Q: The target is a group 1 family glycosyltransferase from Eubacteriales.

Target sequence: MRNIYFNGMILNNNPTGLGVYTENILDRLLEKYHVNYLVVHNKEYVKDNIKNIDKTKMIDLEYKDSKISFLFRNYKFRKFVKENVDIKNDIVYSPTQHGLNIKGLKQIITIHDLMPLLYPKGRVHQYYYYKYILPKVIKHVNYIITVSENTKEDIIKYYNVDPNIIHVIYNGVDKPGNIGVDESKAYIFNKYKLQNYLLMVGINYKYKNLHRVIEAYNKIKNTIDTKLVIVGNYKVAYGRELIKLTQELNLENNVLFLGYVSREEKEMLYKAANMFIYPSLYEGFGIPVLEAMSNGVPVACSNSSSLPEVAKDAAVMFDPNSIDEIEKSIKEVFYLDKSSRNKIIELGFNNVKKFSWDTAAKSVFNVISKLN

Starting minibinder: LKELLAKAKNPAEKRRILEAEQDRLYAELDKLYERLDAPGADEEAIDKEIYAVFSQIGETMNMLMEVEKEED

The two are predicted to dock like this:
Amino acid sequence: MRNIYFNGMILNNNPTGLGVYTENILDRLLEKYHVNYLVVHNKEYVKDNIKNIDKTKMIDLEYKDSKISFLFRNYKFRKFVKENVDIKNDIVYSPTQHGLNIKGLKQIITIHDLMPLLYPKGRVHQYYYYKYILPKVIKHVNYIITVSENTKEDIIKYYNVDPNIIHVIYNGVDKPGNIGVDESKAYIFNKYKLQNYLLMVGINYKYKNLHRVIEAYNKIKNTIDTKLVIVGNYKVAYGRELIKLTQELNLENNVLFLGYVSREEKEMLYKAANMFIYPSLYEGFGIPVLEAMSNGVPVACSNSSSLPEVAKDAAVMFDPNSIDEIEKSIKEVFYLDKSSRNKIIELGFNNVKKFSWDTAAKSVFNVISKLN
Amino acid sequence: LKELLAKAKNPAEKRRILEAEQDRLYAELDKLYERLDAPGADEEAIDKEIYAVFSQIGETMNMLMEVEKEED
Repeated sequence: MRNIYFNGMILNNNPTGLGVYTENILDRLLEKYHVNYLVVHNKEYVKDNIKNIDKTKMIDLEYKDSKISFLFRNYKFRKFVKENVDIKNDIVYSPTQHGLNIKGLKQIITIHDLMPLLYPKGRVHQYYYYKYILPKVIKHVNYIITVSENTKEDIIKYYNVDPNIIHVIYNGVDKPGNIGVDESKAYIFNKYKLQNYLLMVGINYKYKNLHRVIEAYNKIKNTIDTKLVIVGNYKVAYGRELIKLTQELNLENNVLFLGYVSREEKEMLYKAANMFIYPSLYEGFGIPVLEAMSNGVPVACSNSSSLPEVAKDAAVMFDPNSIDEIEKSIKEVFYLDKSSRNKIIELGFNNVKKFSWDTAAKSVFNVISKLN
Repeated sequence: LKELLAKAKNPAEKRRILEAEQDRLYAELDKLYERLDAPGADEEAIDKEIYAVFSQIGETMNMLMEVEKEED
């Protein structure tokens, strides 16, 4: 009988995208499959936020200093594994790239993207993990899970990995709430005086490429009588660049930065929008594309990285480096007649059905089961 | 390291110095892990050395982030 150890060290307050992925996989593994041990560092968060926690034995590598880097947390996990895991028989599954350089360990890691290698600015800690630690971890793992065929090809290219140990498992997407389109339009109009607007969500870093959409929008602001709405924390370096660009182009009244909004309000923003634009230069997967589609808004997105395999035929696609192609895509979607608009929305709904956290978790467990 | 950084003339030169220091620190970390895995290792002493290297990596990372801001 093999013990399956789940590396839950990413689970913490204010979860990142890796944390959200981990919670979705763990919840389903605990509900429908099997995990013997869950190793964490924040027991209180995990007890409050992980469903079916009683179906596993939680091991808390508790530390009082919350300022400890991921290097320290990974070292603590390494010590635990060396002292407690039966190297010969037990399995360690990591839902993130944070694995262990331990010869002979039955180990599966998950590489969501190579963003820290390709776009290292603002990711100095992550860059050095990908540069120095991850190659050594990869040398000793049995399987690598990744979230797109594009990322699989990146892993092969940059780490020279045998393709046969890499398993592509697409992410799922959450179902939207039950708030209707008309209610959403009324709410957004009453609060923001917005209707029929262009929507972008997520500012973070320059690779999100929002600046090229602003430049494309500037070329057509007088022919498309609507606003460009941007959701996300604009009080970061890239956000300040975007605000400055908007001012330089005299777009202060046309480009609106809304900051953070609740999940419910974000869904209403999707439902009330004319279109969602996702112009990223690189993504490991691209969950916002599916979120938009699930809320019934047409999508225009880049034809780069994983986005074509996620969006398929349900989005209008553009070269994210071409302001002209972005402009053309915005106009194409904006001027869709009712029948064509309804068709692309329906394609989006059907596309979303292909992506399920239940299917993802089943596939993850199948990979783990290959080591039994 | 402080002396080399004090002589650096521009952000690119600072970056090269800091990147070389990171290379050295991660190589040192590798050697410490090998020593820790060896039979009969003095785990408590090696543990202290590893934490010291983590601290130095953190300091060097902070400096790299500051150089990154200067390059903006």

A: All structures and binding outcomes here are computed, not measured.

Q: The first candidate carries Tyr26Phe, in the binder's second helix. Tyr26 rests against target Tyr128, Tyr132 and Ile133. What happens?

A: Predicted affinity rises, and this becomes the baseline. Phe26 keeps those partners, while binder Asp23 gains a backbone hydrogen bond with target Tyr132. This largely nonpolar patch probably suits a ring without a hydroxyl.

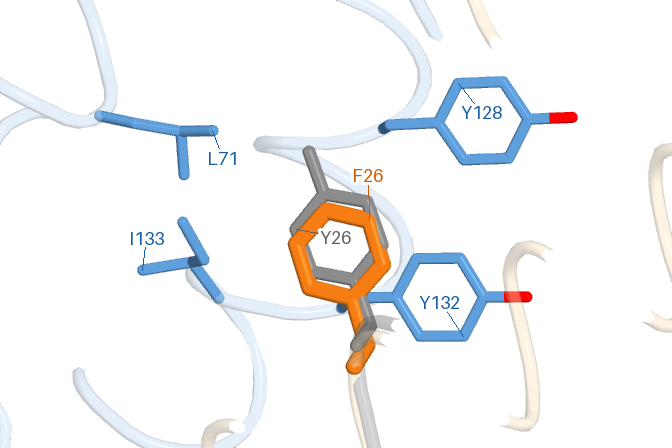
Tyr26Phe near target Tyr128, Tyr132 and Ile133, with the old side chain gray, the new orange and target residues blue. In every panel, a dashed line is a polar contact in that particular model; the text counts only contacts that most of the models share.

Q: What about Asp30Asn, Ile57Leu and Met61Gln together? Asp30 forms a salt bridge with target Lys136. In the third helix, Ile57 meets target Leu71, and Met61 meets target Phe70, Val124, His125 and Tyr128.

A: Predicted binding is far weaker, and no reliable pose emerges. Losing a charge or disturbing nonpolar packing could be responsible, but the mutations cannot be separated.

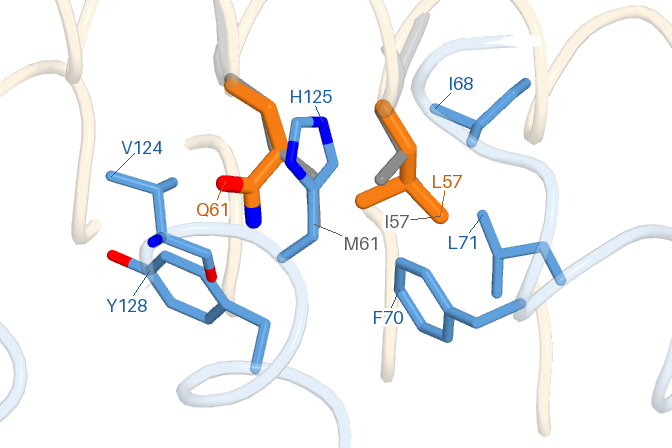
Met61Gln and Ile57Leu, overlaid on the baseline pose, near target Phe70, Leu71, Val124, His125 and Tyr128.

Q: And Phe26Ile, replacing the ring against target Tyr128, Tyr132 and Ile133?

A: It comes out behind in the prediction. Of those partners, Ile26 keeps only Tyr132, suggesting that a short, branched side chain cannot span the patch.

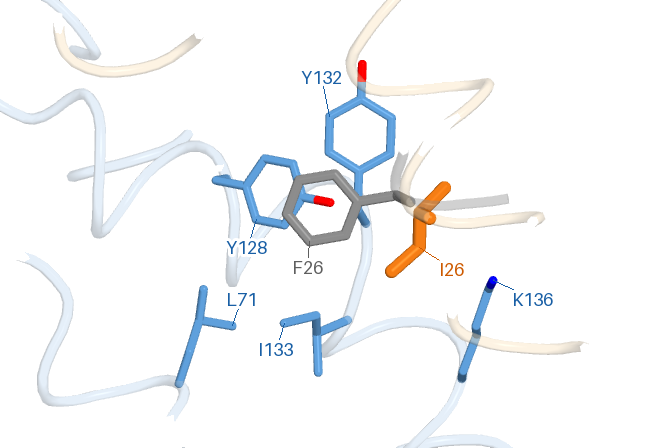
Phe26Ile near target Tyr128, Tyr132 and Ile133.

Q: Consider Glu19Asp, Ile50Leu and Phe54Val. Glu19 grazes target Tyr128 and Tyr132, Ile50 contacts target Tyr75, and Phe54 lies against target Leu71, Phe72 and Tyr75.

A: Predicted affinity falls. Asp19 hydrogen-bonds to Tyr128 and Leu50 retains Tyr75, but Val54 loses Tyr75, as do binder Tyr33 and Leu36. Thinner packing there is a plausible cause, though no mutation is isolated.

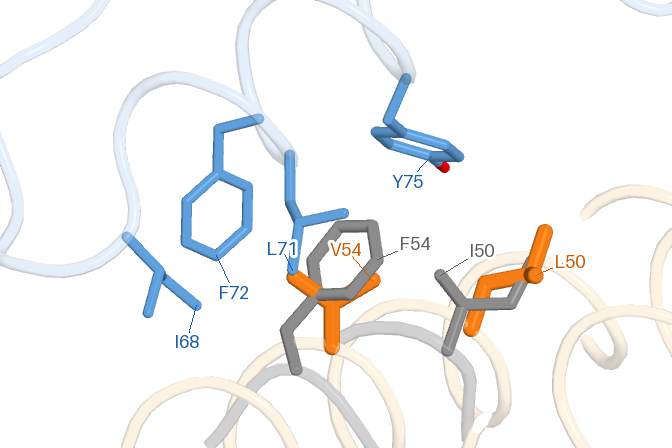
Phe54Val and Ile50Leu near target Leu71, Phe72 and Tyr75.

Q: Binder Asn62 only brushes target Lys67. What does Asn62Thr do?

A: Predicted binding is about the same. Thr62 makes no lasting contact, so the position appears peripheral.

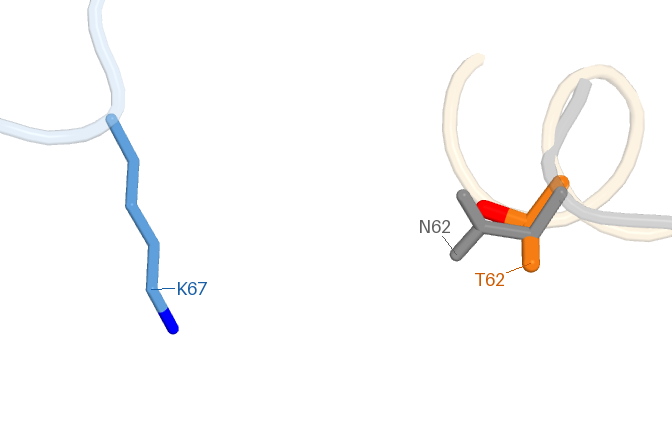
Asn62Thr near target Lys67.

Q: How about Tyr51Val, where the tyrosine sits against target Phe72 and Tyr75?

A: The prediction hardly moves. Val51 keeps Phe72 but loses Tyr75, which other binder residues may cover well enough.

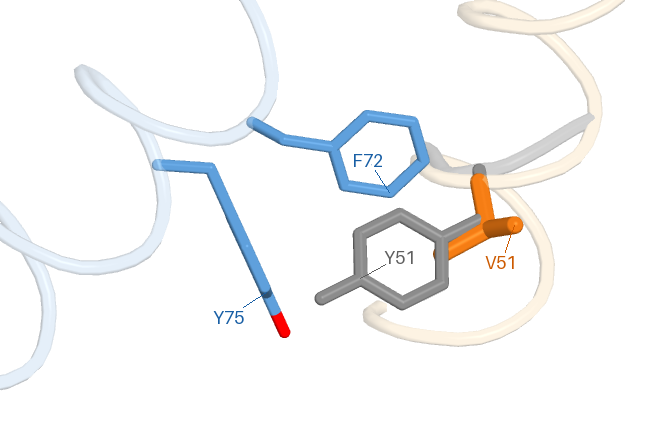
Tyr51Val near target Phe72 and Tyr75.

Q: Take Asp23Glu, Asp37Glu and Glu68Leu. Asp23 hydrogen-bonds to target Tyr132, and Asp37 forms salt bridges with target Arg78 and Lys82. Glu68 touches target Lys121 and hydrogen-bonds to the backbone of neighboring Gly122.

A: The combination is predicted to impair binding. Glu23 touches Tyr132 without hydrogen bonding, Glu37 keeps the bridges, and Leu68 merely skims target Val124. The lost hydrogen bonds may matter, but this candidate cannot apportion blame.

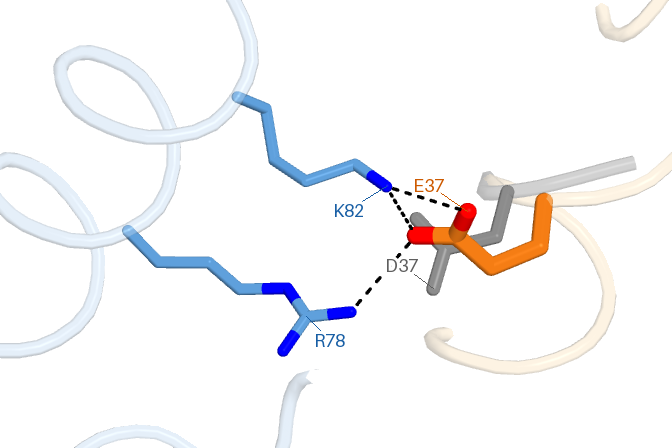
Asp37Glu near target Arg78 and Lys82.

Q: What if Phe26Leu replaces the ring that meets target Tyr128, Tyr132 and Ile133?

A: Predicted affinity falls sharply. Leu26 touches target Tyr132 and Lys136, losing Tyr128 and Ile133, and binder Asp23 stops hydrogen-bonding to Tyr132. With the isoleucine result, this suggests that ring shape matters beyond hydrophobicity.

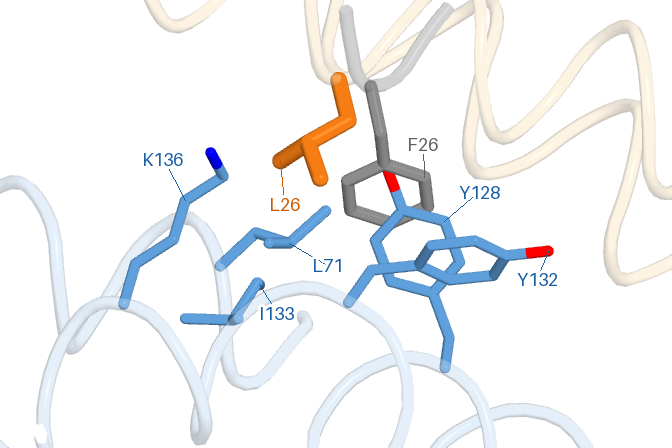
Phe26Leu near target Tyr128, Tyr132, Ile133 and Lys136.

Q: Glu68Arg reverses the charge that sits against target Lys121 and the Gly122 backbone. How does it fare?

A: It is roughly level with the baseline in the prediction. Arg68 finds no stable partner, so the glutamate's contacts seem dispensable.

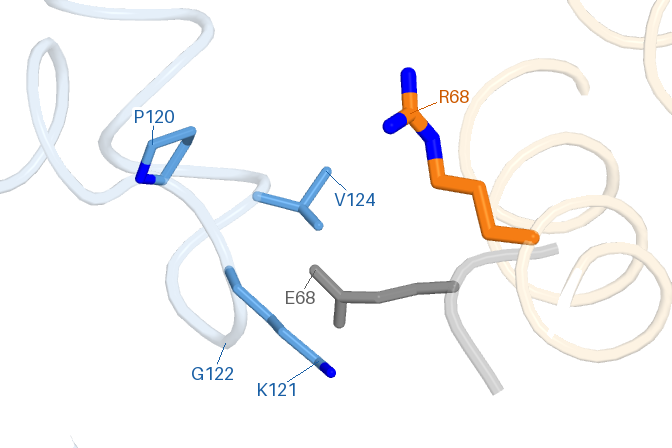
Glu68Arg near target Lys121 and Gly122.

Q: And Asp37Glu alone, lengthening the acid paired with target Arg78 and Lys82?

A: Predicted binding is weaker. The salt bridges survive, but binder Asp23 loses its backbone hydrogen bond with target Tyr132, and binder Met61 loses target Phe70. The extra length may shift the binder, though the local contacts do not explain the drop. This mutation could account for the earlier setback alongside Asp23Glu and Glu68Leu.

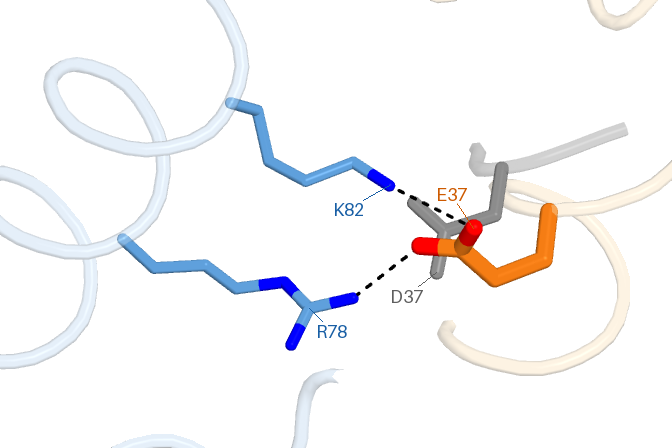
Asp37Glu near target Arg78 and Lys82.

Q: What of Met61Gln, Asn62Thr and Asp72Glu? Met61 contacts target Phe70, Val124, His125 and Tyr128, Asn62 grazes target Lys67, and Asp72, at the binder's tail, pairs with target Lys121.

A: Predicted affinity is essentially unchanged. Gln61 loses Phe70 but keeps the rest and hydrogen-bonds to His125, perhaps in compensation. Thr62 has no steady partner, and Glu72 preserves the salt bridge. Since glutamine is tolerated here, its earlier collapse with Asp30Asn and Ile57Leu probably involved one or both of those.

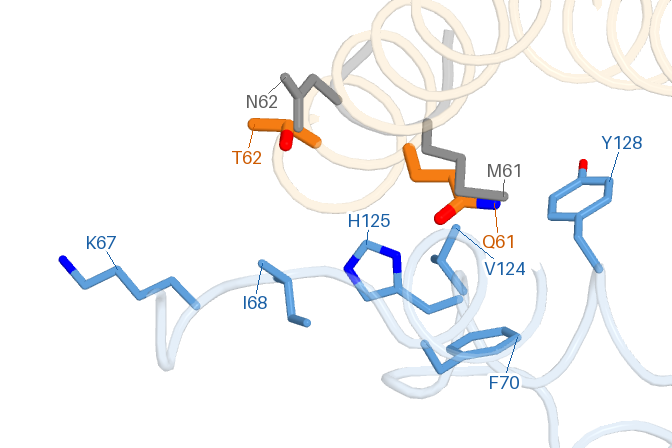
Met61Gln and Asn62Thr near target Lys67, Phe70, Val124, His125 and Tyr128.

Q: Binder Met65 leans on target Val124 and His125. What follows from Met65Glu?

A: There is little change in predicted binding. Glu65 forms a salt bridge with target Lys67 instead, while binder Glu68 loses its hold on target Lys121 and Gly122. The gains and losses may cancel.

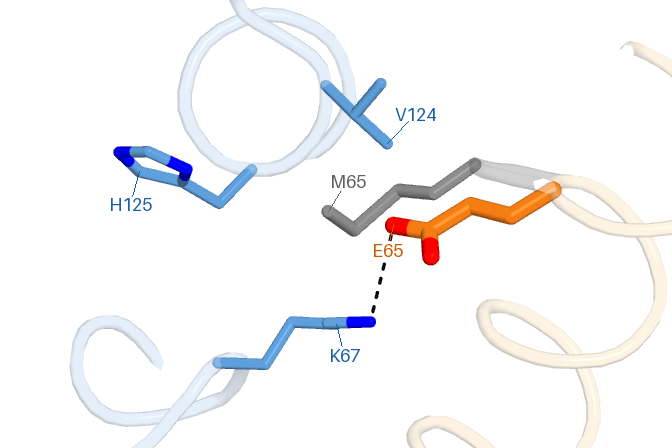
Met65Glu near target Lys67, Val124 and His125.

Q: And Leu64Phe, enlarging a side chain that touches target Tyr128?

A: Predicted affinity holds steady. Phe64 reaches target Val124 as well, but the added bulk apparently offers little.

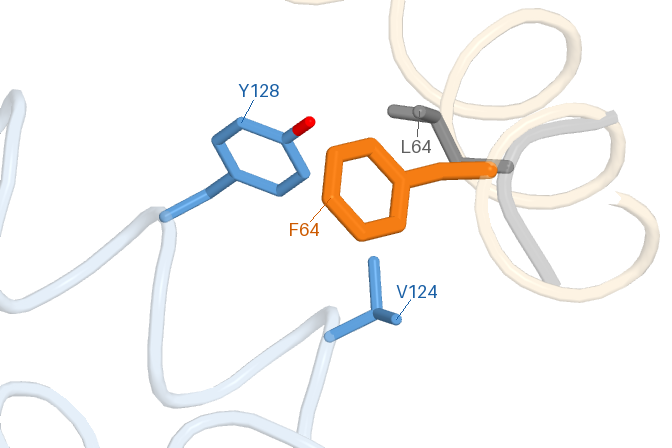
Leu64Phe near target Val124 and Tyr128.

Q: Suppose Gln22Arg, Leu36Lys and Glu68Asp are combined. Gln22 contacts target Tyr128, Leu36 contacts target Tyr75, and Glu68 meets target Lys121 and Gly122.

A: This candidate comes out far behind in the prediction, with no trustworthy pose. The new positive charges may be repelled by a target face rich in lysine and arginine, although no mutation is tested alone.

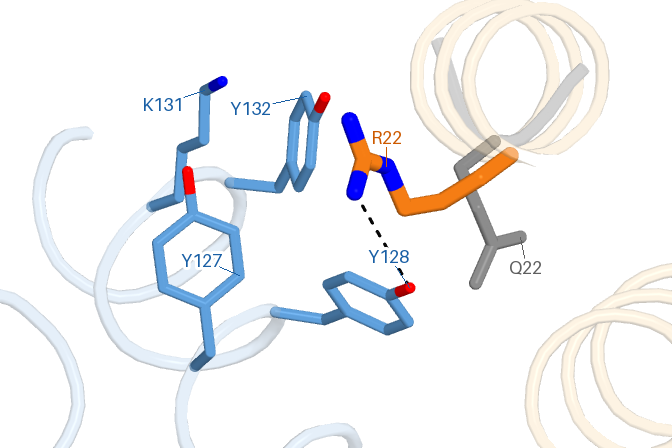
Gln22Arg near target Tyr128, Lys131 and Tyr132.

Q: What about Gln22Met, Asp47Glu and Gly58Glu? Gln22 lies against target Tyr128, Asp47 hydrogen-bonds to target Tyr75 and pairs with target Lys79, and Gly58 scarcely reaches target Ile68.

A: Together they are predicted to improve binding, and all are carried into the baseline. Met22 covers target Tyr132 as well as Tyr128. Glu47 keeps the hydrogen bond and salt bridge while adding packing against Tyr75, and Glu58 settles onto Ile68. Broader coverage may outweigh a new like-charge approach between binder Glu43 and target Glu83, but no single mutation can be credited.

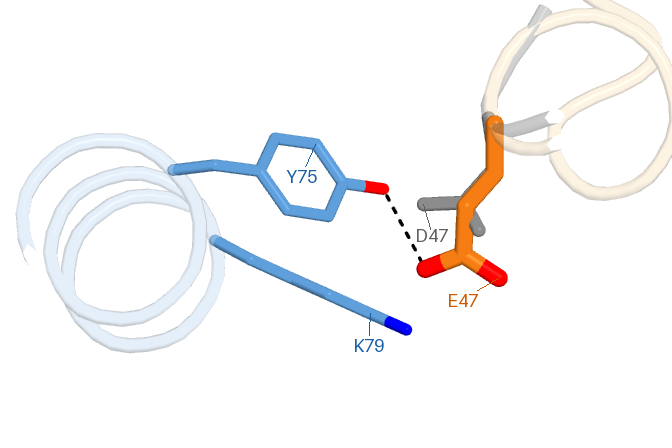
Asp47Glu near target Tyr75 and Lys79.

Q: Which design is best overall?

A: That one, combining Tyr26Phe, Gln22Met, Asp47Glu and Gly58Glu. Its predicted binding is far stronger than the starting design's, and its interface is modelled with confidence.

Final sequence: LKELLAKAKNPAEKRRILEAEMDRLFAELDKLYERLDAPGADEEAIEKEIYAVFSQIEETMNMLMEVEKEED

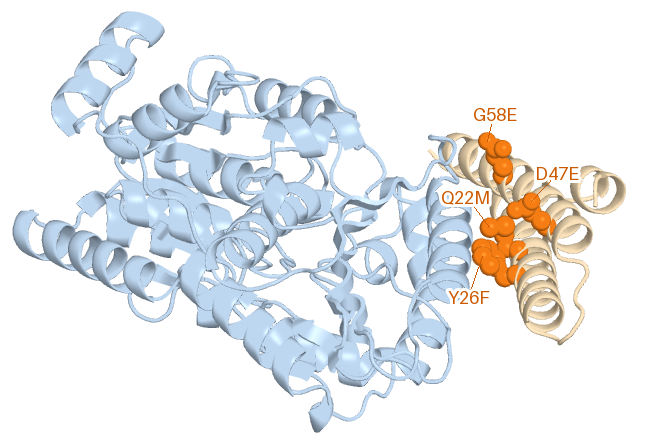
The final complex, with the target pale blue, the binder pale orange and mutated side chains as orange spheres.

Q: What does this target want from a binder?

A: The predictions favor nonpolar coverage of its aromatic surface, bordered by acids. The clearest preference is phenylalanine at binder position 26, which in the final model meets target Phe70, Leu71, Tyr132 and Ile133. Binder Phe54, Ile50, Ile57 and Tyr33 cover the stretch from target Leu71 to Tyr75. Met22, Glu47 and Glu58 are favored as a set.

Around this core, binder Asp23 hydrogen-bonds to target Tyr132, Asp30 pairs with target Lys136, and Glu47 with target Lys79. Against target Arg78 and Lys82, position 37 prefers the shorter aspartate. Binder positions 51, 61, 62, 64, 65, 68 and 72 each tolerate some change.

The predictions argue against leucine or isoleucine at 26 and glutamate at 37. Less certainly, since these mutations appear only in combinations, they discourage shrinking Phe54, neutralizing Asp30, reshaping Ile57 and placing positive charge at 22 or 36.